# Fitting a helix to a charged and nonpolar aldolase surface

How does a small protein cover nonpolar side chains when charged ones lie all around them? Burying a methionine or proline is generally favorable, but taking water away from an arginine or lysine has a cost. This site on a class II aldolase/adducin family protein from Alicyclobacillus poses that problem for an 80-residue helical minibinder.

Target sequence: MDNIDALCTVLRVLADNGFVYGPGGNASIRLDDKTIAITASGSSFDSLVRDNFVKVNLESGECCVSGAPRPSSETSMHLAIYRTHPKVNVVLHTHPTYCIALSTVSDELPILFPDQAALVGKTKVLRYMLPTTEQFGRSVAMELVKSNVCSLILQNHGLVVTGSTVLQAFYRTQIVEQACKIYLSALSTREKVRELSQEEILEIQNLEAERYRNQMLTQYKRFWTEV

Starting binder: SNSRNFFEHLDIVLARLDPEEQEDAEYQVAVLIARMAKRRGLSVQEFRERIEAGELDYDEARELAGSAMAFRVIDGIDAM

Here is the predicted structure of the unmutated complex.
């Protein structure tokens, strides 16, 4: 599975860059219409191999292979997202320091720079909920639906990002953390933060160069093997 | 003489549920809509717009209502 290998590669980069600590975080990829592969419980992003992924039936939530390791304790969240978002093929859940920090002092993340506008768009902050429960997973999925967003900061917890490809989800994760760092830095000055206006955001999103770049992220398989 | 779309009908039913039941019903409907959109090669947004515009054919409308009842989204509450 070239896509699982690509996922392992980007997850190692995320671990090396402080997006998770210890066994924190979990990630999954859609294998076909009926199955996903998700990180095993207790696995670490810094040392993942194919055997650390568990195949799970999308509809039933059951492991596809007898004797497989236990899937992530947050499997229900991943399943709820895939069940409500048929074009999502990758879900990344990380614990980025600046996302978590921002979530403790702000209920919003404005759009601050062109790459954020173009590659991510709006990010919502979901109020704290006890993790690992079915109710938590459904609430995450429903907020992604209701707000029509690809990224969700989980208050006091972390970040969930969706993508149609591994590379798209990876870049979105990096850009949201960058935006949180920028926003916290600006807020610490106690000056008014200049956000991009809706008109400026739409202009950026409609640039031919940005549409082409986004198209390549969703369609070009070769990006996946060379991250 | 009532030409409600599915969402307008659903809103009436949901208003009778407590908040937790309403959240569960909304989730099950979102899952159903995602499945139906996928089979038709549509985005979820495109399919939701068809529902809102009242542009479903009879089979689509039956599937949406029938499947929602099978997930107990509107079980015993379709007294509309």
């Amino acid at each position: 599975m070239d896509n699982i290998d690509a996922l392992c590669t980007v997850l190692r980069v995320l671990a090396d860059n402080g997006f998770v600590y210890g066994p924190g975080g979990n990630a999954s990829i859609r294998l076909d219409d009926k199955t996903i592969a998700i990180t095993a419980s207790g696995s670490s992003f810094d040392s993942l191999v194919r055997d650390n992924f568990v195949k799970v039936n999308l509809e039933s939530g059951e492991c596809c292979v007898s004797g497989a390791p236990r899937p992530s304790s947050e499997t229900s969240m991943h399943l709820a997202i895939y069940r409500t978002h048929p074009k999502v093929n990758v879900v990344l859940h990380t614990h980025p320091t600046y996302c978590i920090a921002l979530s403790t002092v702000s209920d919003e993340l404005p759009i601050l720079f062109p790459d954020q506008a173009a590659l991510v768009g709006k990010t919502k902050v979901l109020r704290y909920m006890l993790p690992t429960t079915e109710q938590f997973g459904r609430s995450v999925a429903m907020e992604l639906v209701k707000s029509n967003v690809c990224s969700l900061i989980l208050q006091n917890h972390g970040l969930v990002v969706t993508g149609s490809t591994v590379l798209q989800a990876f870049y979105r994760t990096q850009i949201v953390e960058q935006a949180c760092k920028i926003y916290l830095s600006a807020l610490s000055t106690r000056e008014k933060v200049r956000e991009l206006s809706q008109e400026e955001i739409l202009e950026i999103q409609n640039l031919e160069a940005e549409r082409y770049r986004n198209q390549m992220l969703t369609q070009y398989k070769r990006f996946w093997t060379e991250v | 003489s009532n030409s409600r779309n599915f969402f307008e009908h659903l809103d009436i039913v949901l208003a009778r549920l407590d908040p937790e039941e309403q959240e569960d019903a909304e989730y099950q409907v979102a899952v159903l809509i995602a499945r139906m959109a996928k089979r038709r090669g549509l985005s979820v947004q495109e399919f939701r717009e068809r529902i809102e515009a009242g542009e479903l054919d009879y089979d689509e409308a039956r599937e949406l209502a029938g499947s929602a009842m099978a997930f107990r989204v509107i079980d015993g509450i379709d007294a509309m």

All structures and outcomes here come from computational prediction, not from laboratory measurement. Each round mutates the working design, the best binder so far, and is judged against it.

The binder starts with its second helix lying across two target helices, one carrying Ala80, Arg83 and Thr84, the other Arg138, Met142 and Lys146. Target Pro86 sits in an adjoining loop.

## The second helix against target Arg138, Met142 and Lys146

Round 1 makes E23I. Binder Glu23, early in the second helix, only grazes target Gln135. Predicted binding is stronger, and the mutation enters the working design. Ile23 rests against target Arg138, plausibly because the carbon stem of an arginine offers a surface for nonpolar contact.

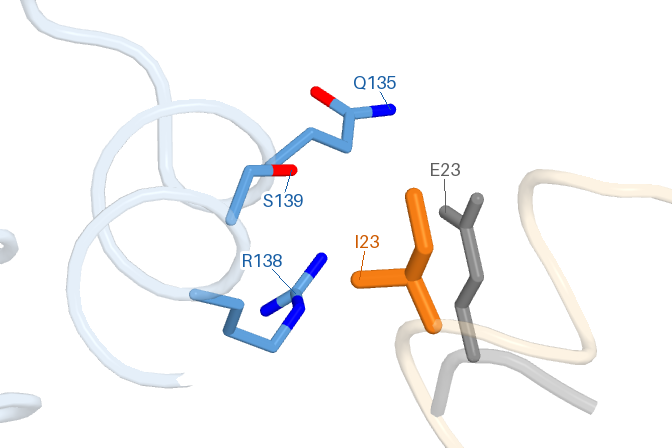
E23I, with the old side chain in gray, the new one in orange, and target Gln135, Arg138 and Ser139 in blue. Each close-up shows one of several predicted models, with close polar atoms joined by dashes; the discussion ignores those that don't recur across predictions.

Round 2 tries I23A/A30S, changing that isoleucine along with binder Ala30, which sits against target Thr84 and Met142. The pair is predicted to be damaging and is dropped. Ala23 has no lasting contact, while Ser30 still meets Met142. Either the lost Arg138 contact or a hydroxyl beside methionine could be responsible.

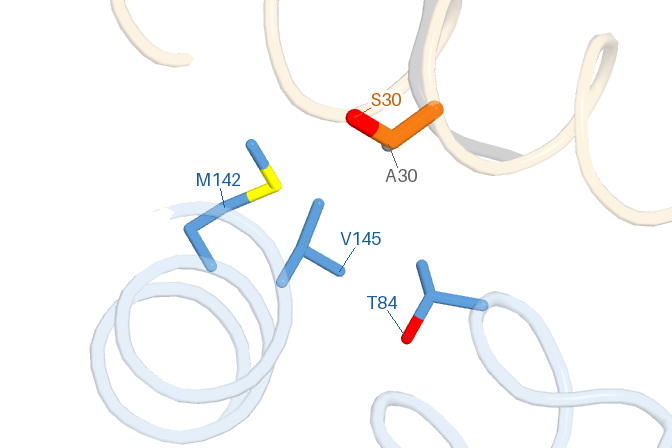
A30S beside target Thr84, Met142 and Val145.

In round 3, E26V replaces the glutamate that forms a salt bridge with target Lys146. Predicted binding is much weaker, so Glu26 stays. Val26 touches target Met142 but cannot pair with the lysine. This single mutation suggests that nonpolar contact is a poor substitute for the charge pair here.

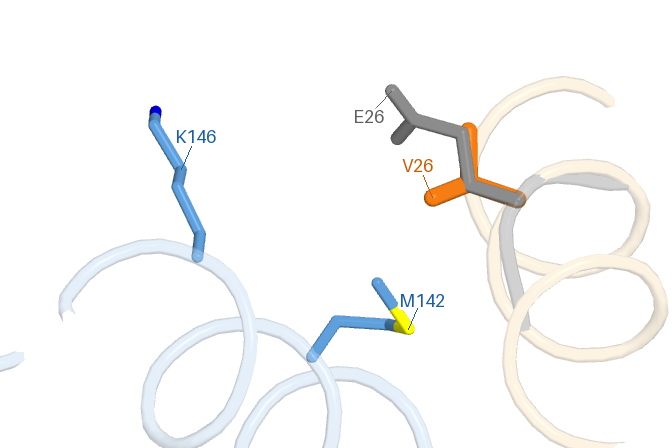
E26V with target Met142 and Lys146.

Round 4 combines D24H/E26R/V31Q. Binder Asp24 and Glu26 form salt bridges with target Arg138 and Lys146, respectively, and binder Val31 leans on target Arg83. The set is predicted to be severely damaging and is discarded. The variant cannot be placed reliably on the target, so its contacts are unknown. Removing acids and adding arginine opposite positive charges is a likely cause, though the mutations cannot be separated.

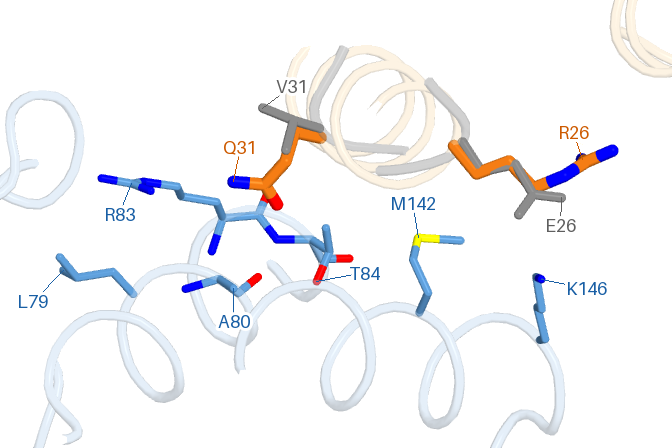
V31Q and E26R, with the variant overlaid on the earlier design's pose near target Arg83, Thr84, Met142 and Lys146.

## Around target Thr84 and Pro86

Round 5 introduces I23A/A30G/K38I. Binder Ile23 touches target Arg138, Ala30 touches target Thr84 and Met142, and Lys38 pairs with target Asp33 while lying near the like charge of target Arg30. Predicted binding weakens, and the working design stands.

Ala23 loses contact and Gly30 only skims its partners. Ile38 reaches target Pro86, and binder Gln45 and Arg48 meet target Asn148 and Val145. These gains apparently fail to offset the losses, and glycine may also loosen the helix.

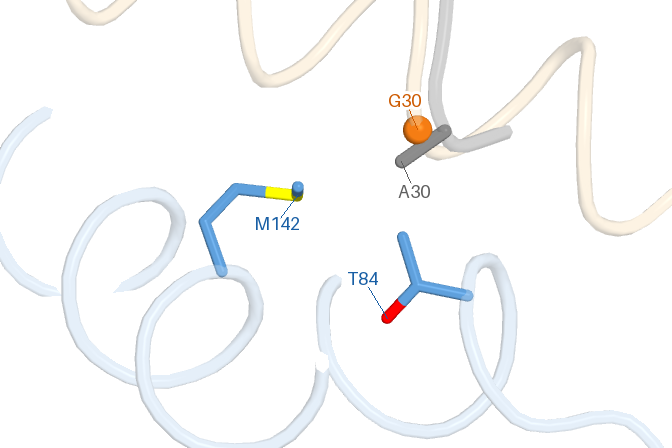
A30G opposite target Thr84 and Met142.

Round 6 makes A34W, where the binder's alanine lies against target Thr84 and Pro86. Predicted binding is far weaker, and the alanine is retained. No dependable arrangement of the complex emerges. The likely explanation is steric: a space that suits a methyl group may have no room for an indole ring.

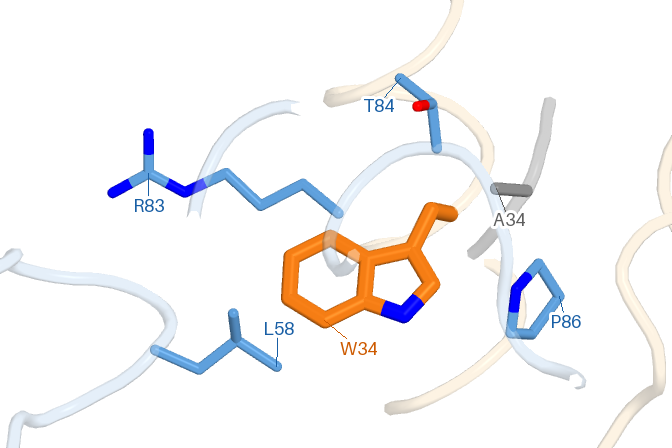
A34W with target Leu58, Arg83, Thr84 and Pro86.

Round 7 brings I12A/D24N/V44A. Binder Ile12, in the first helix, has no regular target partner; Asp24 pairs with target Arg138; and Val44, in the third helix, touches target Pro86. The combination is predicted to be advantageous, and all three are carried forward.

Asn24 lies against Arg138 and hydrogen bonds to it, so a neutral amide appears sufficient here. Ala12 remains off the interface, and Ala44 brushes target Thr84 and Pro86. Binder Lys38, Gln45 and Arg48 gain close contact with target Asp33, Asn148 and Val145, respectively. A smaller residue 44 may let the third helix settle differently, but no variant tests this alone.

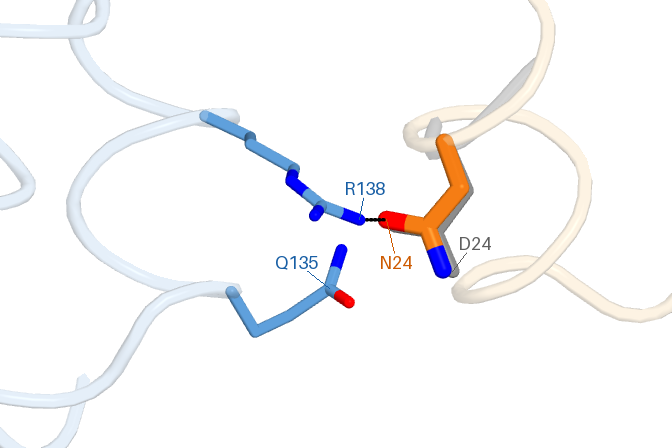
D24N next to target Gln135 and Arg138.

## The middle of the second helix

Round 8 tests E26R/Y27L. Binder Glu26 pairs with target Lys146. Binder Tyr27 spans both target helices, touching Ala80, Thr84, Arg138 and Met142 and hydrogen bonding to Arg83. Predicted binding falls sharply, and neither mutation is kept. The variant has no trustworthy modelled position. Leucine lacks tyrosine's broad ring and hydroxyl, but the charge reversal at 26 could account for the loss by itself.

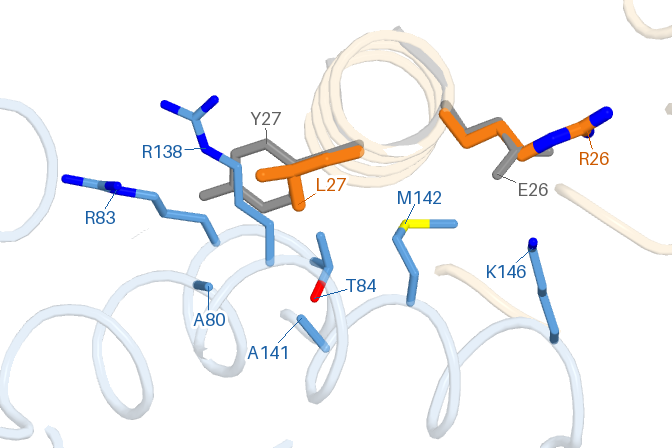
Y27L and E26R, with the variant superimposed on the earlier design's pose near target Ala80, Arg83, Thr84, Arg138, Met142 and Lys146.

Round 9, E26R/A34Q, alters the same glutamate and the alanine facing target Thr84 and Pro86. It is predicted to be highly damaging and is set aside. Again the binder's placement is uncertain. Repulsion from target Lys146 and crowding at binder position 34 are both reasonable inferences.

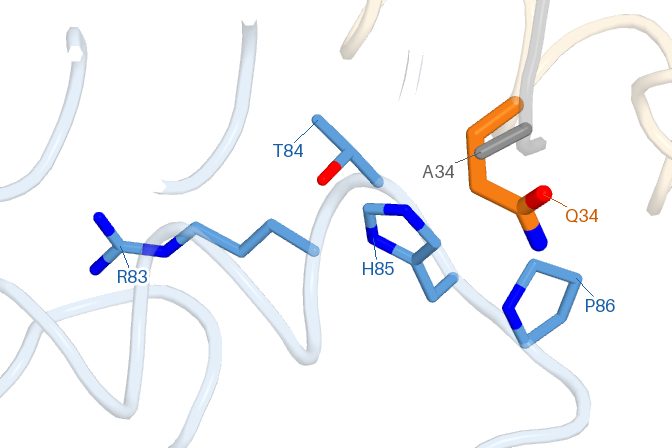
A34Q with target Arg83, Thr84, His85 and Pro86.

## The flanks of the contact surface

Round 10 makes K38A/F47M. Binder Lys38 forms a salt bridge with target Asp33 and touches target Pro86, whereas Phe47, in the third helix, has no consistent target contact. Predicted binding strengthens, and both mutations join the working design.

Ala38 only grazes Pro86, and Met47 stays out of contact. Elsewhere, binder Glu20 loses its contact with target Gln135, while binder Ile23 and Asn24 lose their packing and hydrogen bond, respectively, with target Arg138. The contacts do not explain this improvement.

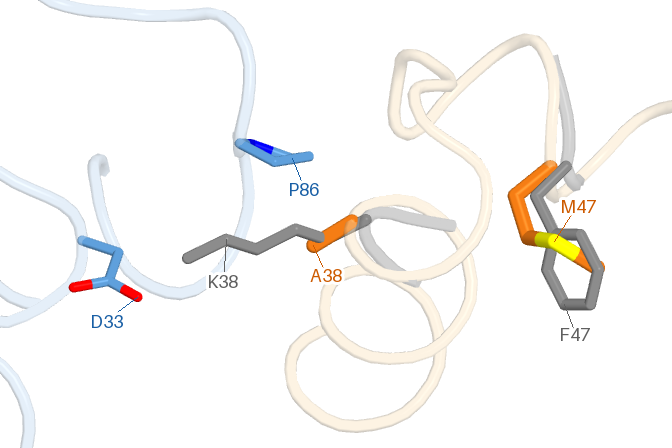
K38A and F47M, shown with target Asp33 and Pro86.

Round 11 tries N24T/E26A. Binder Asn24 now touches target Arg138 only lightly, while Glu26 lies against target Met142 and Lys146 and keeps its salt bridge. The result is weaker predicted binding, so the pair is dropped. Thr24 hydrogen bonds to Arg138, and binder Glu20 and Ile23 regain their contacts, but Ala26 hardly reaches Met142. As in round 3, the missing charge pair is the probable cost.

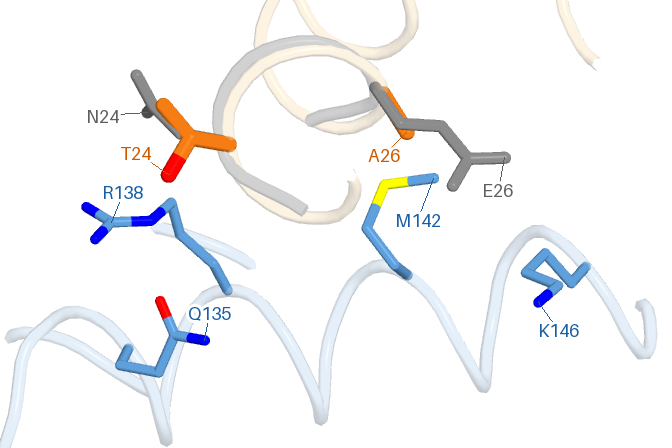
E26A and N24T with target Gln135, Arg138, Met142 and Lys146.

Round 12 applies E20I/A34F/A37M. Binder Glu20 and Ala37 make glancing contact with target Gln135 and Pro86, respectively, and Ala34 rests on target Thr84. Predicted binding is much weaker, and the working design is unchanged.

The binder is modelled in a different position, with Ile20 against target Thr9, Val13 and Phe170, Phe34 against target Met216 and Phe223, and Met37 without a stable partner. Bulk at 34 may again disrupt the original fit. New hydrophobic contacts are not in themselves evidence of improvement.

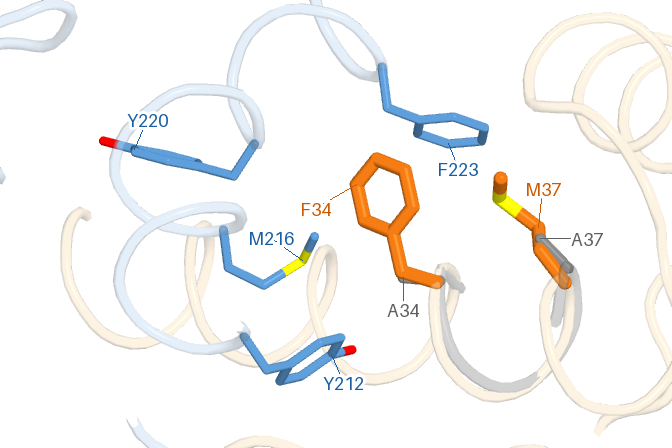
A34F and A37M, with the old binder overlaid on the new pose near target Tyr212, Met216, Tyr220 and Phe223.

## The outer helices and the contacts with target Arg83 and Asp33

In round 13, M69R changes a fifth-helix methionine with no persistent target contact. The mutation is predicted to be tolerated, but brings no clear gain and is not adopted. Binder Asn24 recovers its hydrogen bond to target Arg138. Arg69 itself stays off the interface, which probably explains the indifference.

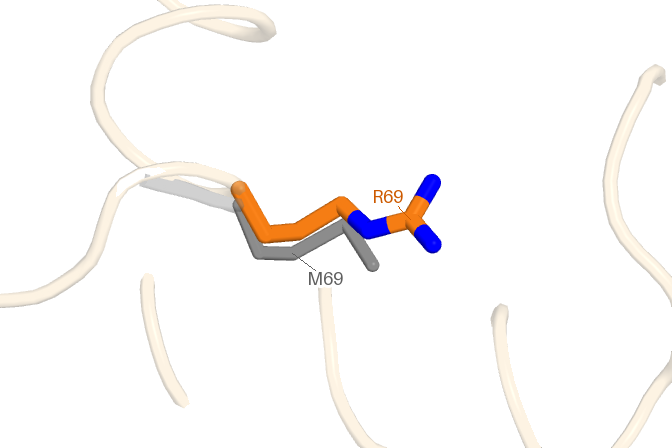
M69R, with no target residue near enough to draw.

Round 14 makes V31Q alone, at the valine resting on target Arg83. Predicted binding is weaker, and Val31 stays. Gln31 still touches Arg83, so the partner is unchanged; a compact nonpolar group may simply suit the arginine's stem better than a flexible amide does.

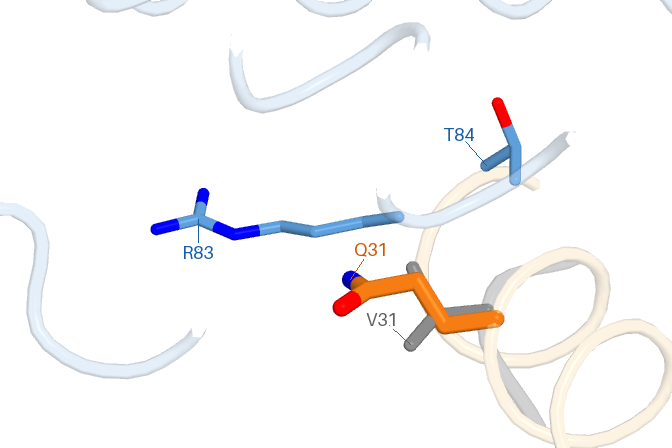
V31Q beside target Arg83 and Thr84.

Round 15 combines H9R/A38K/V73R. Binder His9 and Val73 have no regular target partners, and Ala38 skims target Pro86. Predicted binding is about the same, and the set is not taken up. Neither arginine engages the target. Lys38 restores the salt bridge to target Asp33, binder Glu20 and Asn24 contact target Gln135, and Ile23 meets target Arg138. Together with round 10, this suggests that the Asp33 bridge is dispensable.

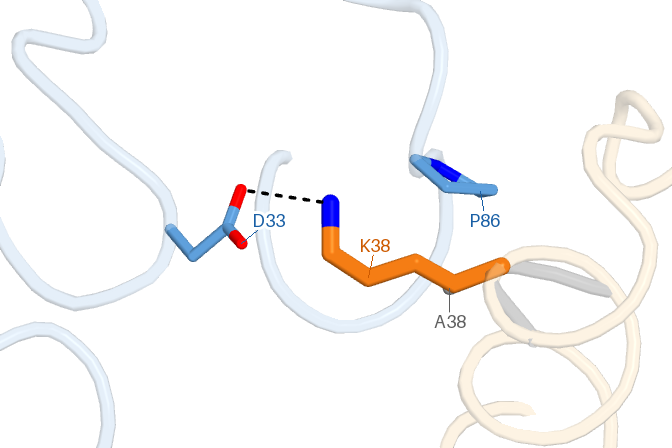
A38K with target Asp33 and Pro86.

Round 16 tests E21Q/E63R/D78S, replacing acids in the second, fourth and fifth helices, none in sustained contact with the target. The combination is predicted to be damaging and is discarded. The new residues also lack partners, so contacts offer no explanation. A more positive binder might suit this basic site less well, or its fold might shift.

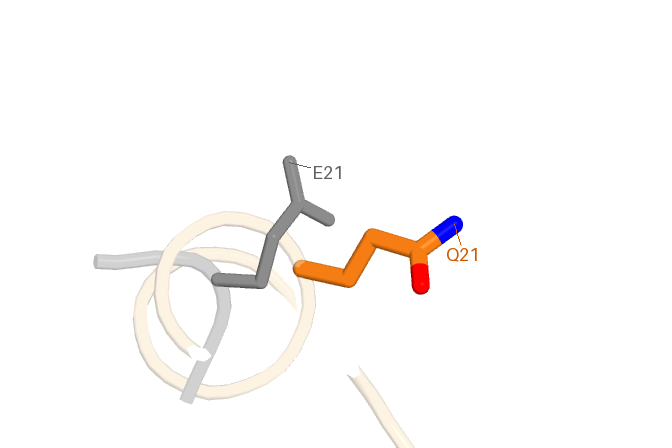
E21Q, with no target residue within drawing range.

## What the target wants from a binder

The best design overall comes from round 10 and carries I12A/E23I/D24N/K38A/V44A/F47M. Its predicted binding is much stronger than that of the starting binder, and its interface is modelled with confidence.

Final binder: SNSRNFFEHLDAVLARLDPEEQINAEYQVAVLIARMAARRGLSAQEMRERIEAGELDYDEARELAGSAMAFRVIDGIDAM

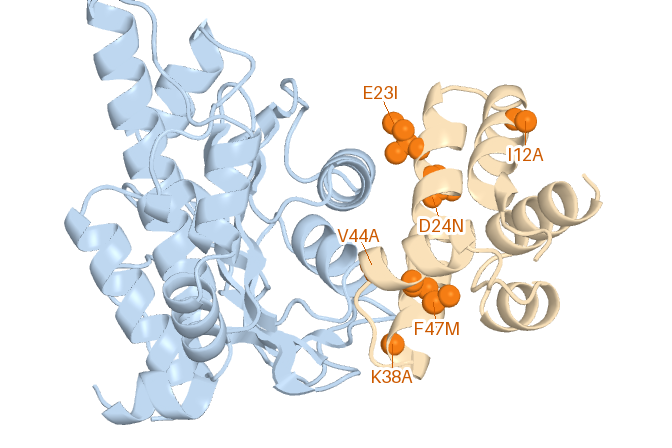
The whole final complex, with the target in pale blue, the binder in pale orange, and side chains that differ from the start as orange spheres.

The predictions favor an interface carried by the binder's second helix. They prefer glutamate at 26 to pair with target Lys146, a compact nonpolar side chain at 31 against target Arg83, and alanine at 34 against target Thr84. Tyrosine at 27, spanning both target helices, and alanine at 30, against target Met142, also look worth preserving, although neither is mutated alone.

The edges allow more choice. Isoleucine at 23 is predicted to help when introduced, position 24 accepts a neutral amide, and position 38 accepts alanine or lysine. In the final model, binder Arg35 forms a salt bridge with target Glu59, the backbone of binder Gly41 hydrogen bonds to target Lys87, and binder Gln45 and Arg48 rest against target Asn148 and Val145.

The predictions argue against losing the acid at 26, placing glutamine at 31 or adding bulk at 34, and more tentatively against removing several acids away from the interface. They also favor judging each salt bridge separately: the one to target Lys146 appears important, while those to target Arg138 and Asp33 are both given up in rounds where predicted binding improves.